# Shaping a minibinder for an ArsD family protein

The target is an arsenic metallochaperone of the ArsD family, from Burkholderiales.

Target sequence, possibly one domain of the protein: MARIQIFESARSEAGRNVQNRLEAMAEVARAREQGADIEHYEFASDAPEFLRDAQVKAYIDTAGADALPLVLVDGKQTLAGRYPTRAELARWGGLSIVKVHADSVNCCSGGNCG

Starting minibinder, 65 residues: MDELERELRRVIDALVRAGRISRKNRDFFYELIREAREDSEIRRWLQYWRREAREELEEVLAAAQ

Modelled complex:
């Protein structure tokens, strides 16, 4: 089971899309409820945590806080510049996503080749 | 001489009062402020943070009122 750390800012380009950010945070909460080891850090509130990790500090120094989110999985930078999906959180967190399909259309479901 | 330090403490304290910064993180910020006296990288980083935090503080105060 991997440790997931999500460094993000409500003021970043991605974070200013409030609906998307809120949906991502809900998916984080859902994954944590299902047993995933996820820590969430917000730049204005948790800035010292951003300095404690050399990779995170370097990312901010190079690209700025506007380029968040930055996701570390077991201490390794795994995603940058957008919020993780439900499927990504489950995969990294070692959760079973038995019925989740990214595909909105499934040609096998009805044999609709017309 | 420490106008930046006084300003940083004021911003941090306001965000703690607003519930946006925990007491643990306040203490970490105070450690960083002390280190910034001798470390220009930490000083630069705190100035950057302050710019971002002022916008956050304005939103928090407007919403909390």

The site on the target runs from a loop, Phe43 to Asp46, into a helix bearing Ala47, Pro48, Phe50 and Leu51. Ile60 and Ala65 extend this nonpolar surface, and charged residues such as Arg11, Lys57 and Asp61 border it. The binder meets it with helices 2 and 3 and the loop before helix 2.

All structures and binding effects described here are predicted by computation, not measured in a laboratory. Each round makes replacements in the best design so far, called the reference.

## Round 1

Is the R50M+E52M+E56D+V60A variant predicted to bind more strongly than the starting design?

Result: Yes, it is predicted to be stronger, and it becomes the reference.

On binder helix 3, Glu52 lies against the target's Phe43, while Met52 also reaches Arg11 and Ala65. A flexible nonpolar chain plausibly suits that aromatic neighbour better than a charge does. Asp56 trades packing on the target's Ala44 for packing and a salt bridge with Arg11. Positions 50 and 60 make no lasting contact, and no single replacement can take the credit.

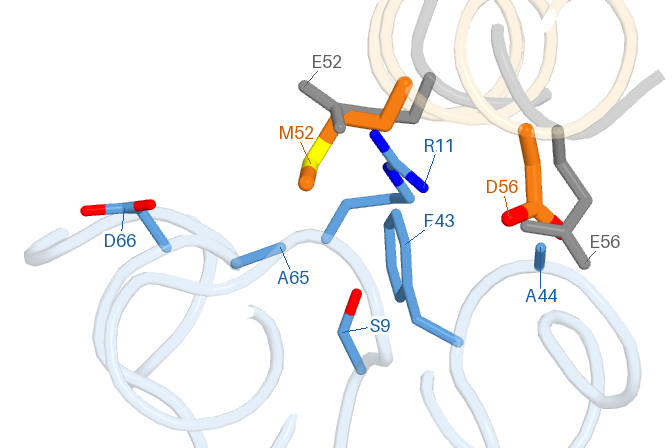
E52M+E56D near the target's Arg11, Phe43, Ala44 and Ala65, with old side chains gray, new ones orange and target residues blue. The close-ups each come from a single predicted structure, whose polar contacts are dashed; the text follows the consensus of the predictions, so the two can differ.

## Round 2

If your budget covers only predicted improvements, does N25S+F28A+F29L+W45A qualify?

Result: It doesn't; predicted binding drops sharply, and the reference stays.

In the reference, Trp45 on helix 3 nestles among the target's Phe43, Ala47, Phe50, Leu51 and Ile60. On helix 2, Phe28 and Phe29 cover the target's Pro48, and Asn25 hydrogen-bonds to its loop. The variant cannot be placed reliably on the target, probably because so much aromatic surface disappears at once.

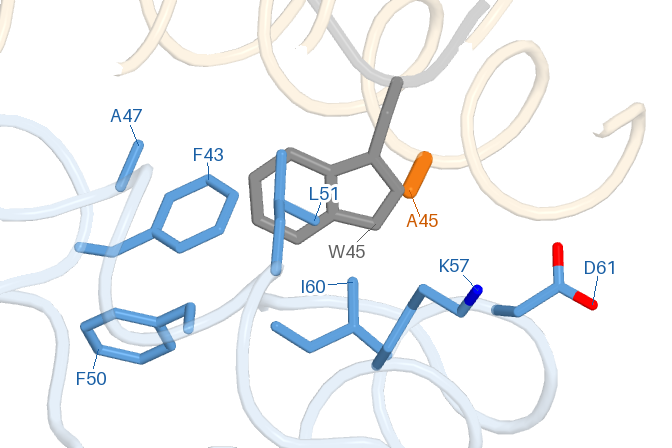
W45A among the target's Phe43, Ala47, Phe50, Leu51 and Ile60.

## Round 3

Can you order I21T+N25Y+F29E+W45V without worrying about losing binding?

Result: No, binding is expected to fall steeply. Nothing is carried forward.

No dependable bound arrangement emerges. Valine is much smaller than the binder's Trp45, and Glu29 puts a charge where a ring meets the target's Ala47 and Pro48. Either could be costly, as could the replacements at 21 and 25 beside the target's Ser45.

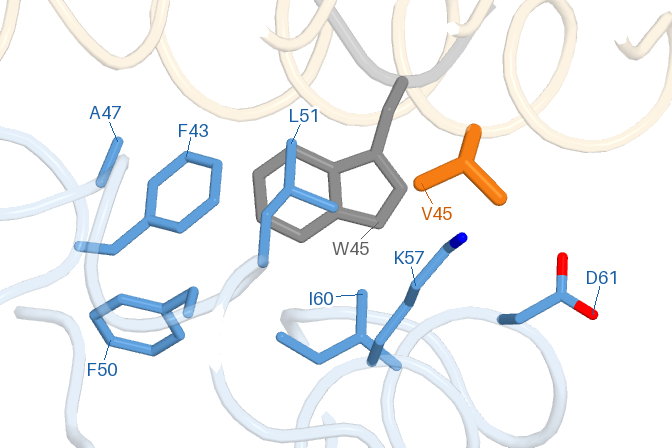
W45V with the target's Phe43, Phe50, Leu51 and Ile60.

## Round 4

Is F28W+L32Y+Y48N+M52I likely to harm binding?

Result: No, it is predicted to be about neutral. The reference stays.

The binder's Tyr48 packs against the target's Phe43, Ile60 and Ala65 and hydrogen-bonds to the Ala65 backbone; Asn48 does none of this. The binder's Asn25 also loses its bond to Asp46. Meanwhile Trp28 spans the target's Pro48 and Leu51, Tyr32 keeps only Leu51, and Ile52 retains the partners of Met52. Gains may be offsetting losses.

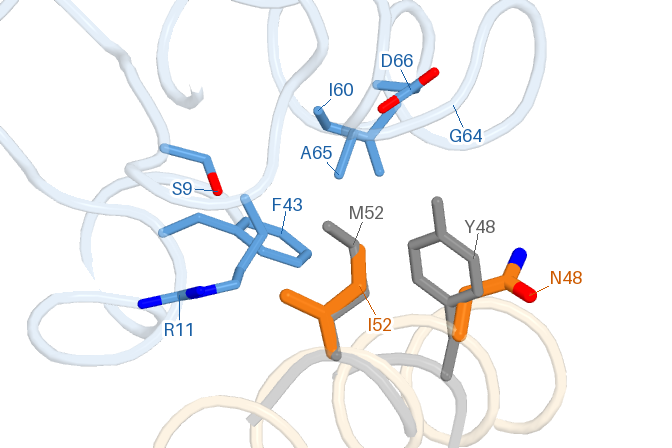
M52I+Y48N beside the target's Arg11, Phe43, Ile60 and Ala65.

## Round 5

Does predicted binding rise after F28R?

Result: Yes, computed binding rises, and Arg28 joins the reference.

On binder helix 2, Phe28 simply rests on the target's Pro48. Arginine's long stem preserves that contact while its charged tip forms a salt bridge with the target's Glu49. That pairing seems to outweigh any repulsion from the target's nearby Arg52.

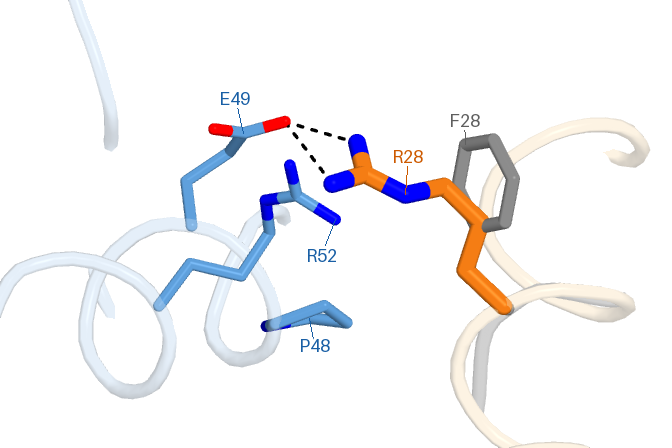
F28R with the target's Pro48, Glu49 and Arg52.

## Round 6

Is I21L+F29V+Y48Q modelled as a stronger binder than the reference?

Result: No, it is modelled as weaker and is set aside.

Val29 still touches the target's Pro48 but lacks the reach of Phe29 to Ala47. Gln48 keeps the hydrogen bond to the target's Ala65 backbone but gives up the tyrosine's packing on Phe43 and Ala65. Leu21 sits more closely against the target's Ser45. Lost ring packing may contribute, though the effects are entangled.

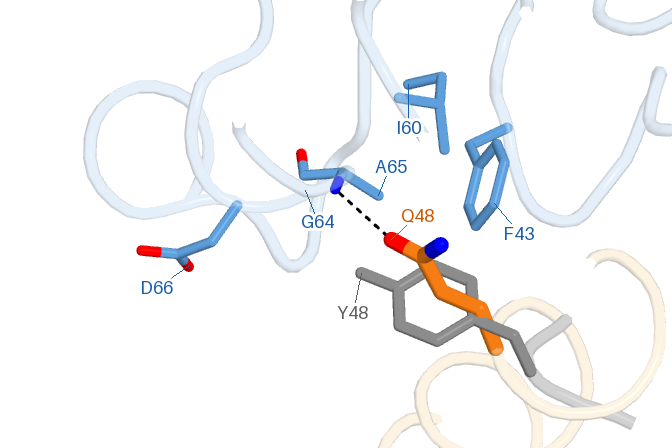
Y48Q near the target's Phe43, Ile60 and Ala65.

## Round 7

With funds only for expected gains, does R28Y+W45T+W49M+M52V make the cut?

Result: It doesn't; predicted binding is far weaker, so the reference stands.

The variant has no trustworthy placement. It removes Trp45 together with the binder's Trp49, which lies against the target's Phe43, Ala44 and Ala47 and hydrogen-bonds to the loop backbone. Threonine and methionine cannot mimic those broad rings, and Tyr28 lacks the charge to pair with the target's Glu49.

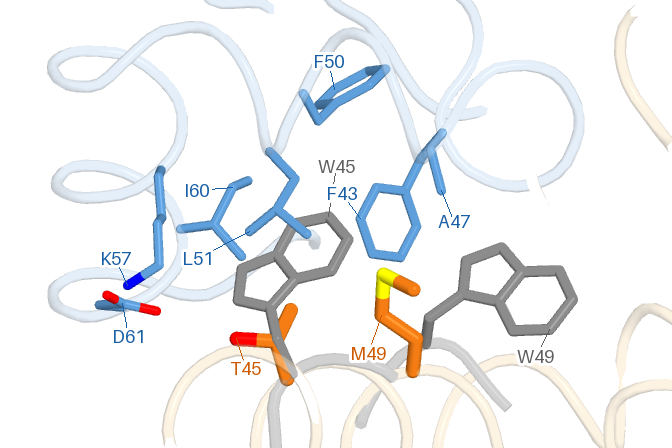
W45T+W49M laid onto the earlier design's pose, near the target's Phe43, Ala47, Phe50 and Leu51.

## Round 8

Is R20Q+I21K+W45Y+D56S safe to order if you want to preserve binding?

Result: No, a large loss is predicted. The reference is unchanged.

Although position 45 stays aromatic, no convincing complex is found. Tyrosine may cover the nonpolar patch less well than tryptophan. However, the variant also alters the binder loop facing the target's Ser45 and removes the Asp56 salt bridge to Arg11, so the cause is uncertain.

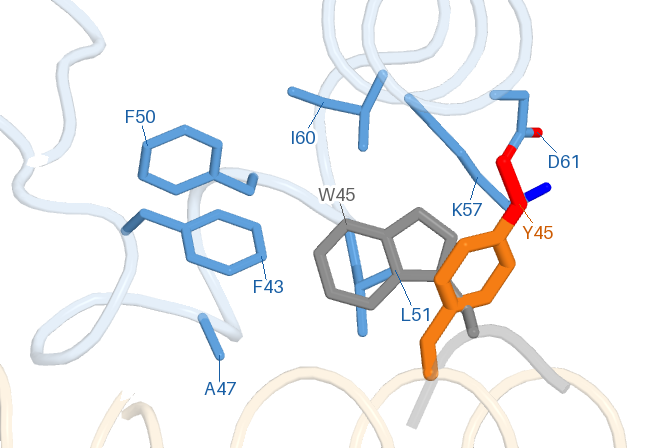
W45Y among the target's Phe43, Ala47, Phe50, Leu51 and Lys57.

## Round 9

Is N25M+R28K+F29L+E41R likely to be harmful?

Result: Yes, it is predicted to harm binding severely and is dropped.

Even with Trp45 and Trp49 intact, the binder finds no reliable position. Met25 cannot make asparagine's side-chain hydrogen bonds, and Leu29 removes a ring from the target's Ala47 and Pro48. On helix 3, Glu41 pairs with the target's Lys57, which arginine might instead repel.

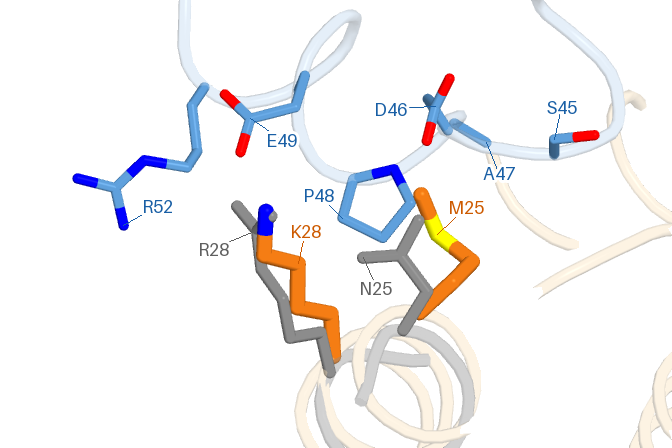
N25M+R28K laid onto the earlier design's pose, beside the target's Ser45, Asp46, Pro48 and Glu49.

## Round 10

Does computed binding go up after D39Q+Y48A?

Result: No, it is computed to fall. Neither replacement is kept.

Position 39, in a binder loop, has no steady contact before or after. Ala48 loses the tyrosine's packing on the target's Phe43 and Ala65 and its backbone hydrogen bond, making it the likelier cause. Round 4 suggests that other changes can compensate for such a loss.

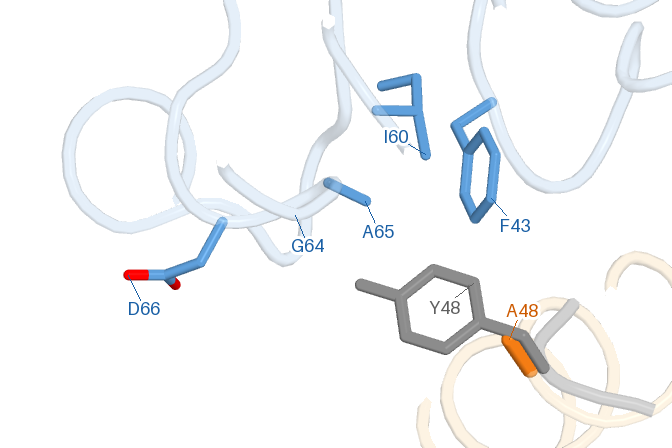
Y48A with the target's Phe43, Ile60 and Ala65.

## Round 11

Is I21Y+E41R+W49Y expected to bind more tightly than the reference?

Result: No, it is expected to be much weaker, and the reference holds.

Without a credible bound structure, only the old contacts offer clues. Arg41 again reverses the charge facing the target's Lys57. Tyr49 carries its hydrogen-bond donor in a different place from tryptophan and may miss the target's Phe43 and Ala44 backbone. Tyr21 adds bulk to the binder loop.

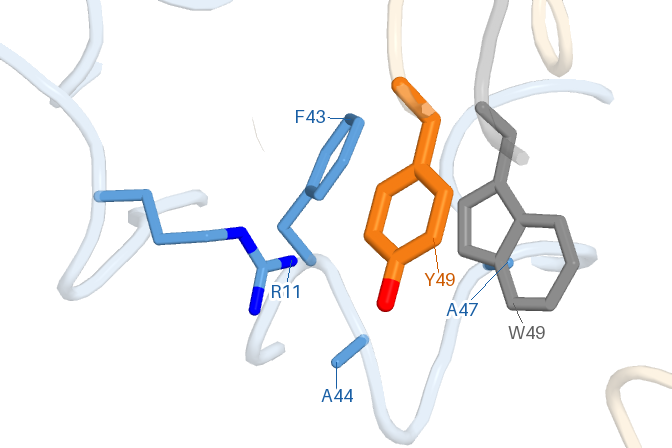
W49Y near the target's Arg11, Phe43, Ala44 and Ala47.

## Round 12

Does E41H+W49F earn a place in a budget reserved for predicted improvements?

Result: It doesn't; modelled binding falls a long way. The reference stays.

Where this variant sits is unresolved. Phe49 is aromatic but lacks the ring NH that lets tryptophan donate a hydrogen bond to the target's backbone. His41 removes the negative charge facing the target's Lys57. Either replacement could contribute.

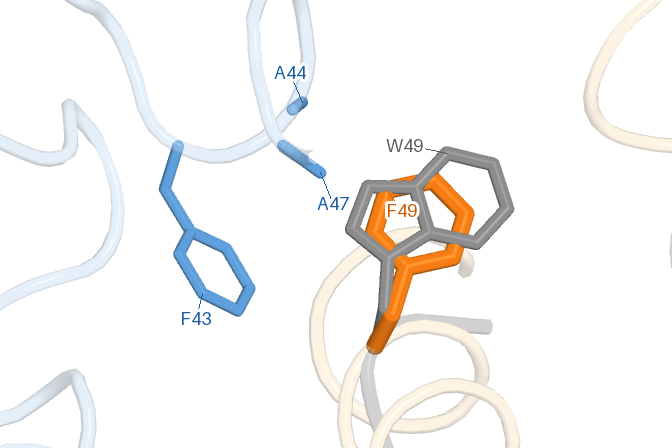
W49F beside the target's Phe43, Ala44 and Ala47.

## Round 13

Can you order I21L and expect to lose no binding?

Result: No, binding is predicted to drop, so Ile21 remains.

In the binder loop, Ile21 only grazes the target's Ala44 and Ser45, whereas leucine packs against Ser45. The contacts do not explain the loss; perhaps isoleucine's branching better supports the binder's own shape. This replacement may also account for some of the decline in round 6.

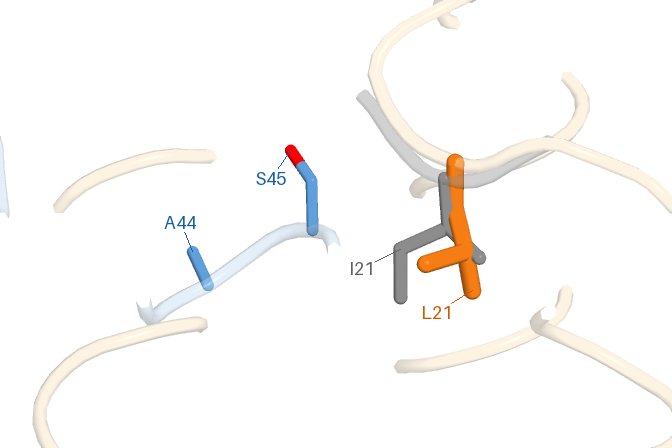
I21L next to the target's Ala44 and Ser45.

## Round 14

Is L32I+E41S+D56V likely to damage binding?

Result: No, it is predicted to help, and the variant becomes the reference.

Ile32 keeps leucine's contacts with the target's Pro48 and Leu51. Ser41 swaps the salt bridge to the target's Lys57 for a hydrogen bond, and Val56 packs on Arg11 and Ala44 without a salt bridge. The outgoing Glu41 and Asp56 lie near the target's acidic Asp61 and Glu42, respectively, so relief from repulsion may repay the lost charge pairs.

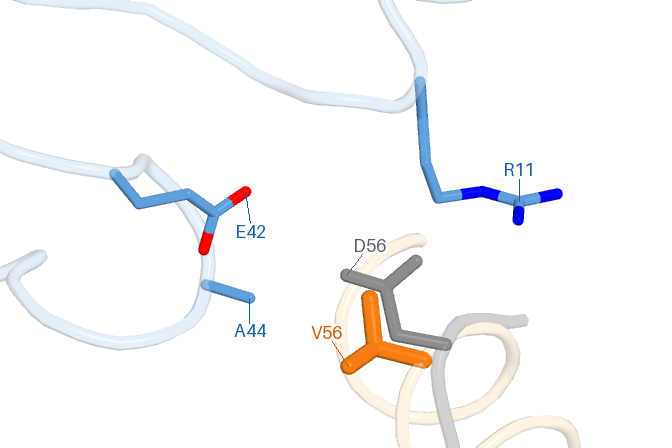
D56V with the target's Arg11, Glu42 and Ala44.

## Round 15

Does modelled binding increase with M52L?

Result: No, it is predicted to stay roughly flat. Met52 is retained.

Leucine preserves the contact with the target's Phe43 and loses the one with Ala65. Covering Phe43 appears to be the main job of this helix 3 position, and either nonpolar side chain can do it.

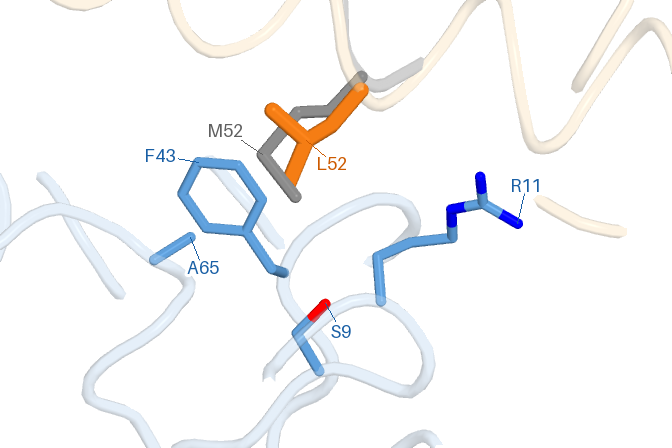
M52L near the target's Arg11, Phe43 and Ala65.

## Round 16

Is N25K+I42D a stronger predicted binder than the reference?

Result: Yes, it is computed to be stronger, and both replacements are carried forward.

Lys25 exchanges asparagine's hydrogen bonds to the target's Ser45 and Asp46 for a salt bridge with Asp46. On helix 3, Ile42 has no lasting contact, while Asp42 pairs with the target's Lys57 and touches Leu51. The binder's Leu46 also reaches Leu51, as Ile32 shifts from there to Arg52. Matching the charges around the patch probably helps, though neither replacement is tested alone.

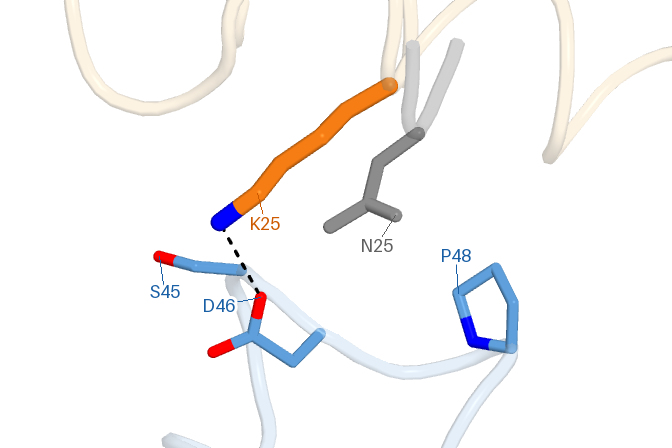
N25K beside the target's Ser45, Asp46 and Pro48.

## Round 17

If you can pay only for expected gains, does R28V+V56T qualify?

Result: It doesn't; predicted binding goes down, and the reference stays.

Val28 touches the target's Pro48 but forfeits arginine's salt bridge to Glu49, although the binder's Lys25 picks up that partner. Thr56 contacts the target's Ala44 instead of Arg11, and the binder's Trp49 loses its hydrogen bond to the Ala44 backbone. The cost could arise at either position.

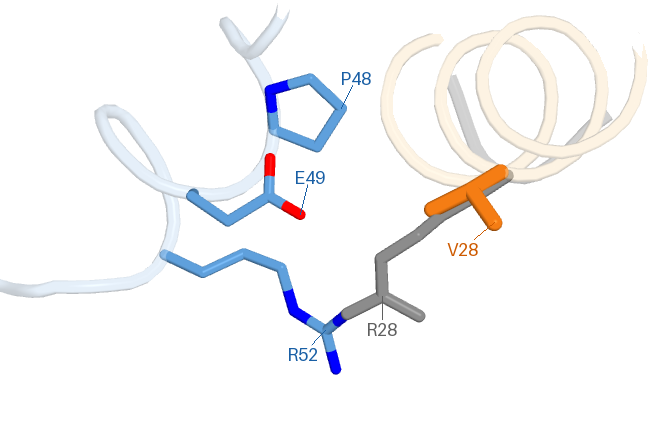
R28V with the target's Pro48, Glu49 and Arg52.

## What the predictions favor

The best design comes from round 16 and is predicted to bind far better than the start. It carries N25K+F28R+L32I+E41S+I42D+R50M+E52M+E56V+V60A.

Final sequence: MDELERELRRVIDALVRAGRISRKKRDRFYEIIREAREDSSDRRWLQYWMRMAREVLEEALAAAQ

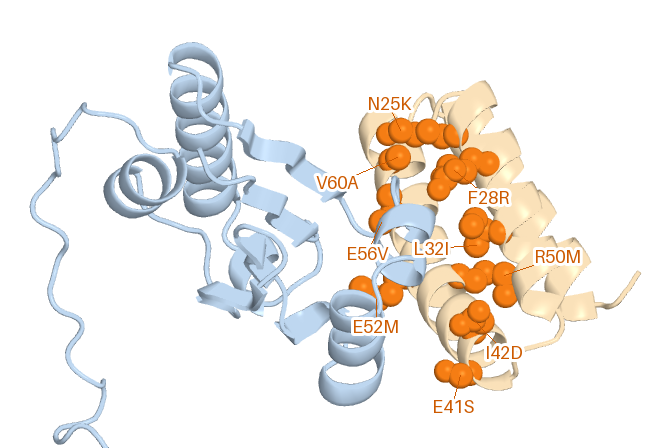
The whole final complex, with the target pale blue, the binder pale orange and side chains that differ from the start as orange spheres.

The predictions favor an aromatic core on the binder: Trp45 on the target's nonpolar patch, Trp49 against the backbone of Phe43 and Ala44, Phe29 over Ala47 and Pro48, and Tyr48 at Ala65. Beside this core, they favor isoleucine at binder position 21 and nonpolar side chains at 32, 52 and 56, with methionine and leucine about equal at 52.

Around the edge, they favor Lys25 and Arg28 facing the target's Asp46 and Glu49, and a small polar Ser41 with an acidic Asp42 facing its Lys57. A salt bridge seems dispensable when it also brings like charges together.

They argue against replacing either interface tryptophan, even with another aromatic, shrinking Phe29, or putting arginine or histidine at 41. These warnings come from combined replacements, so the individual costs remain uncertain. Overall, the predictions favor keeping the rings in place and fitting the surrounding charges to the target.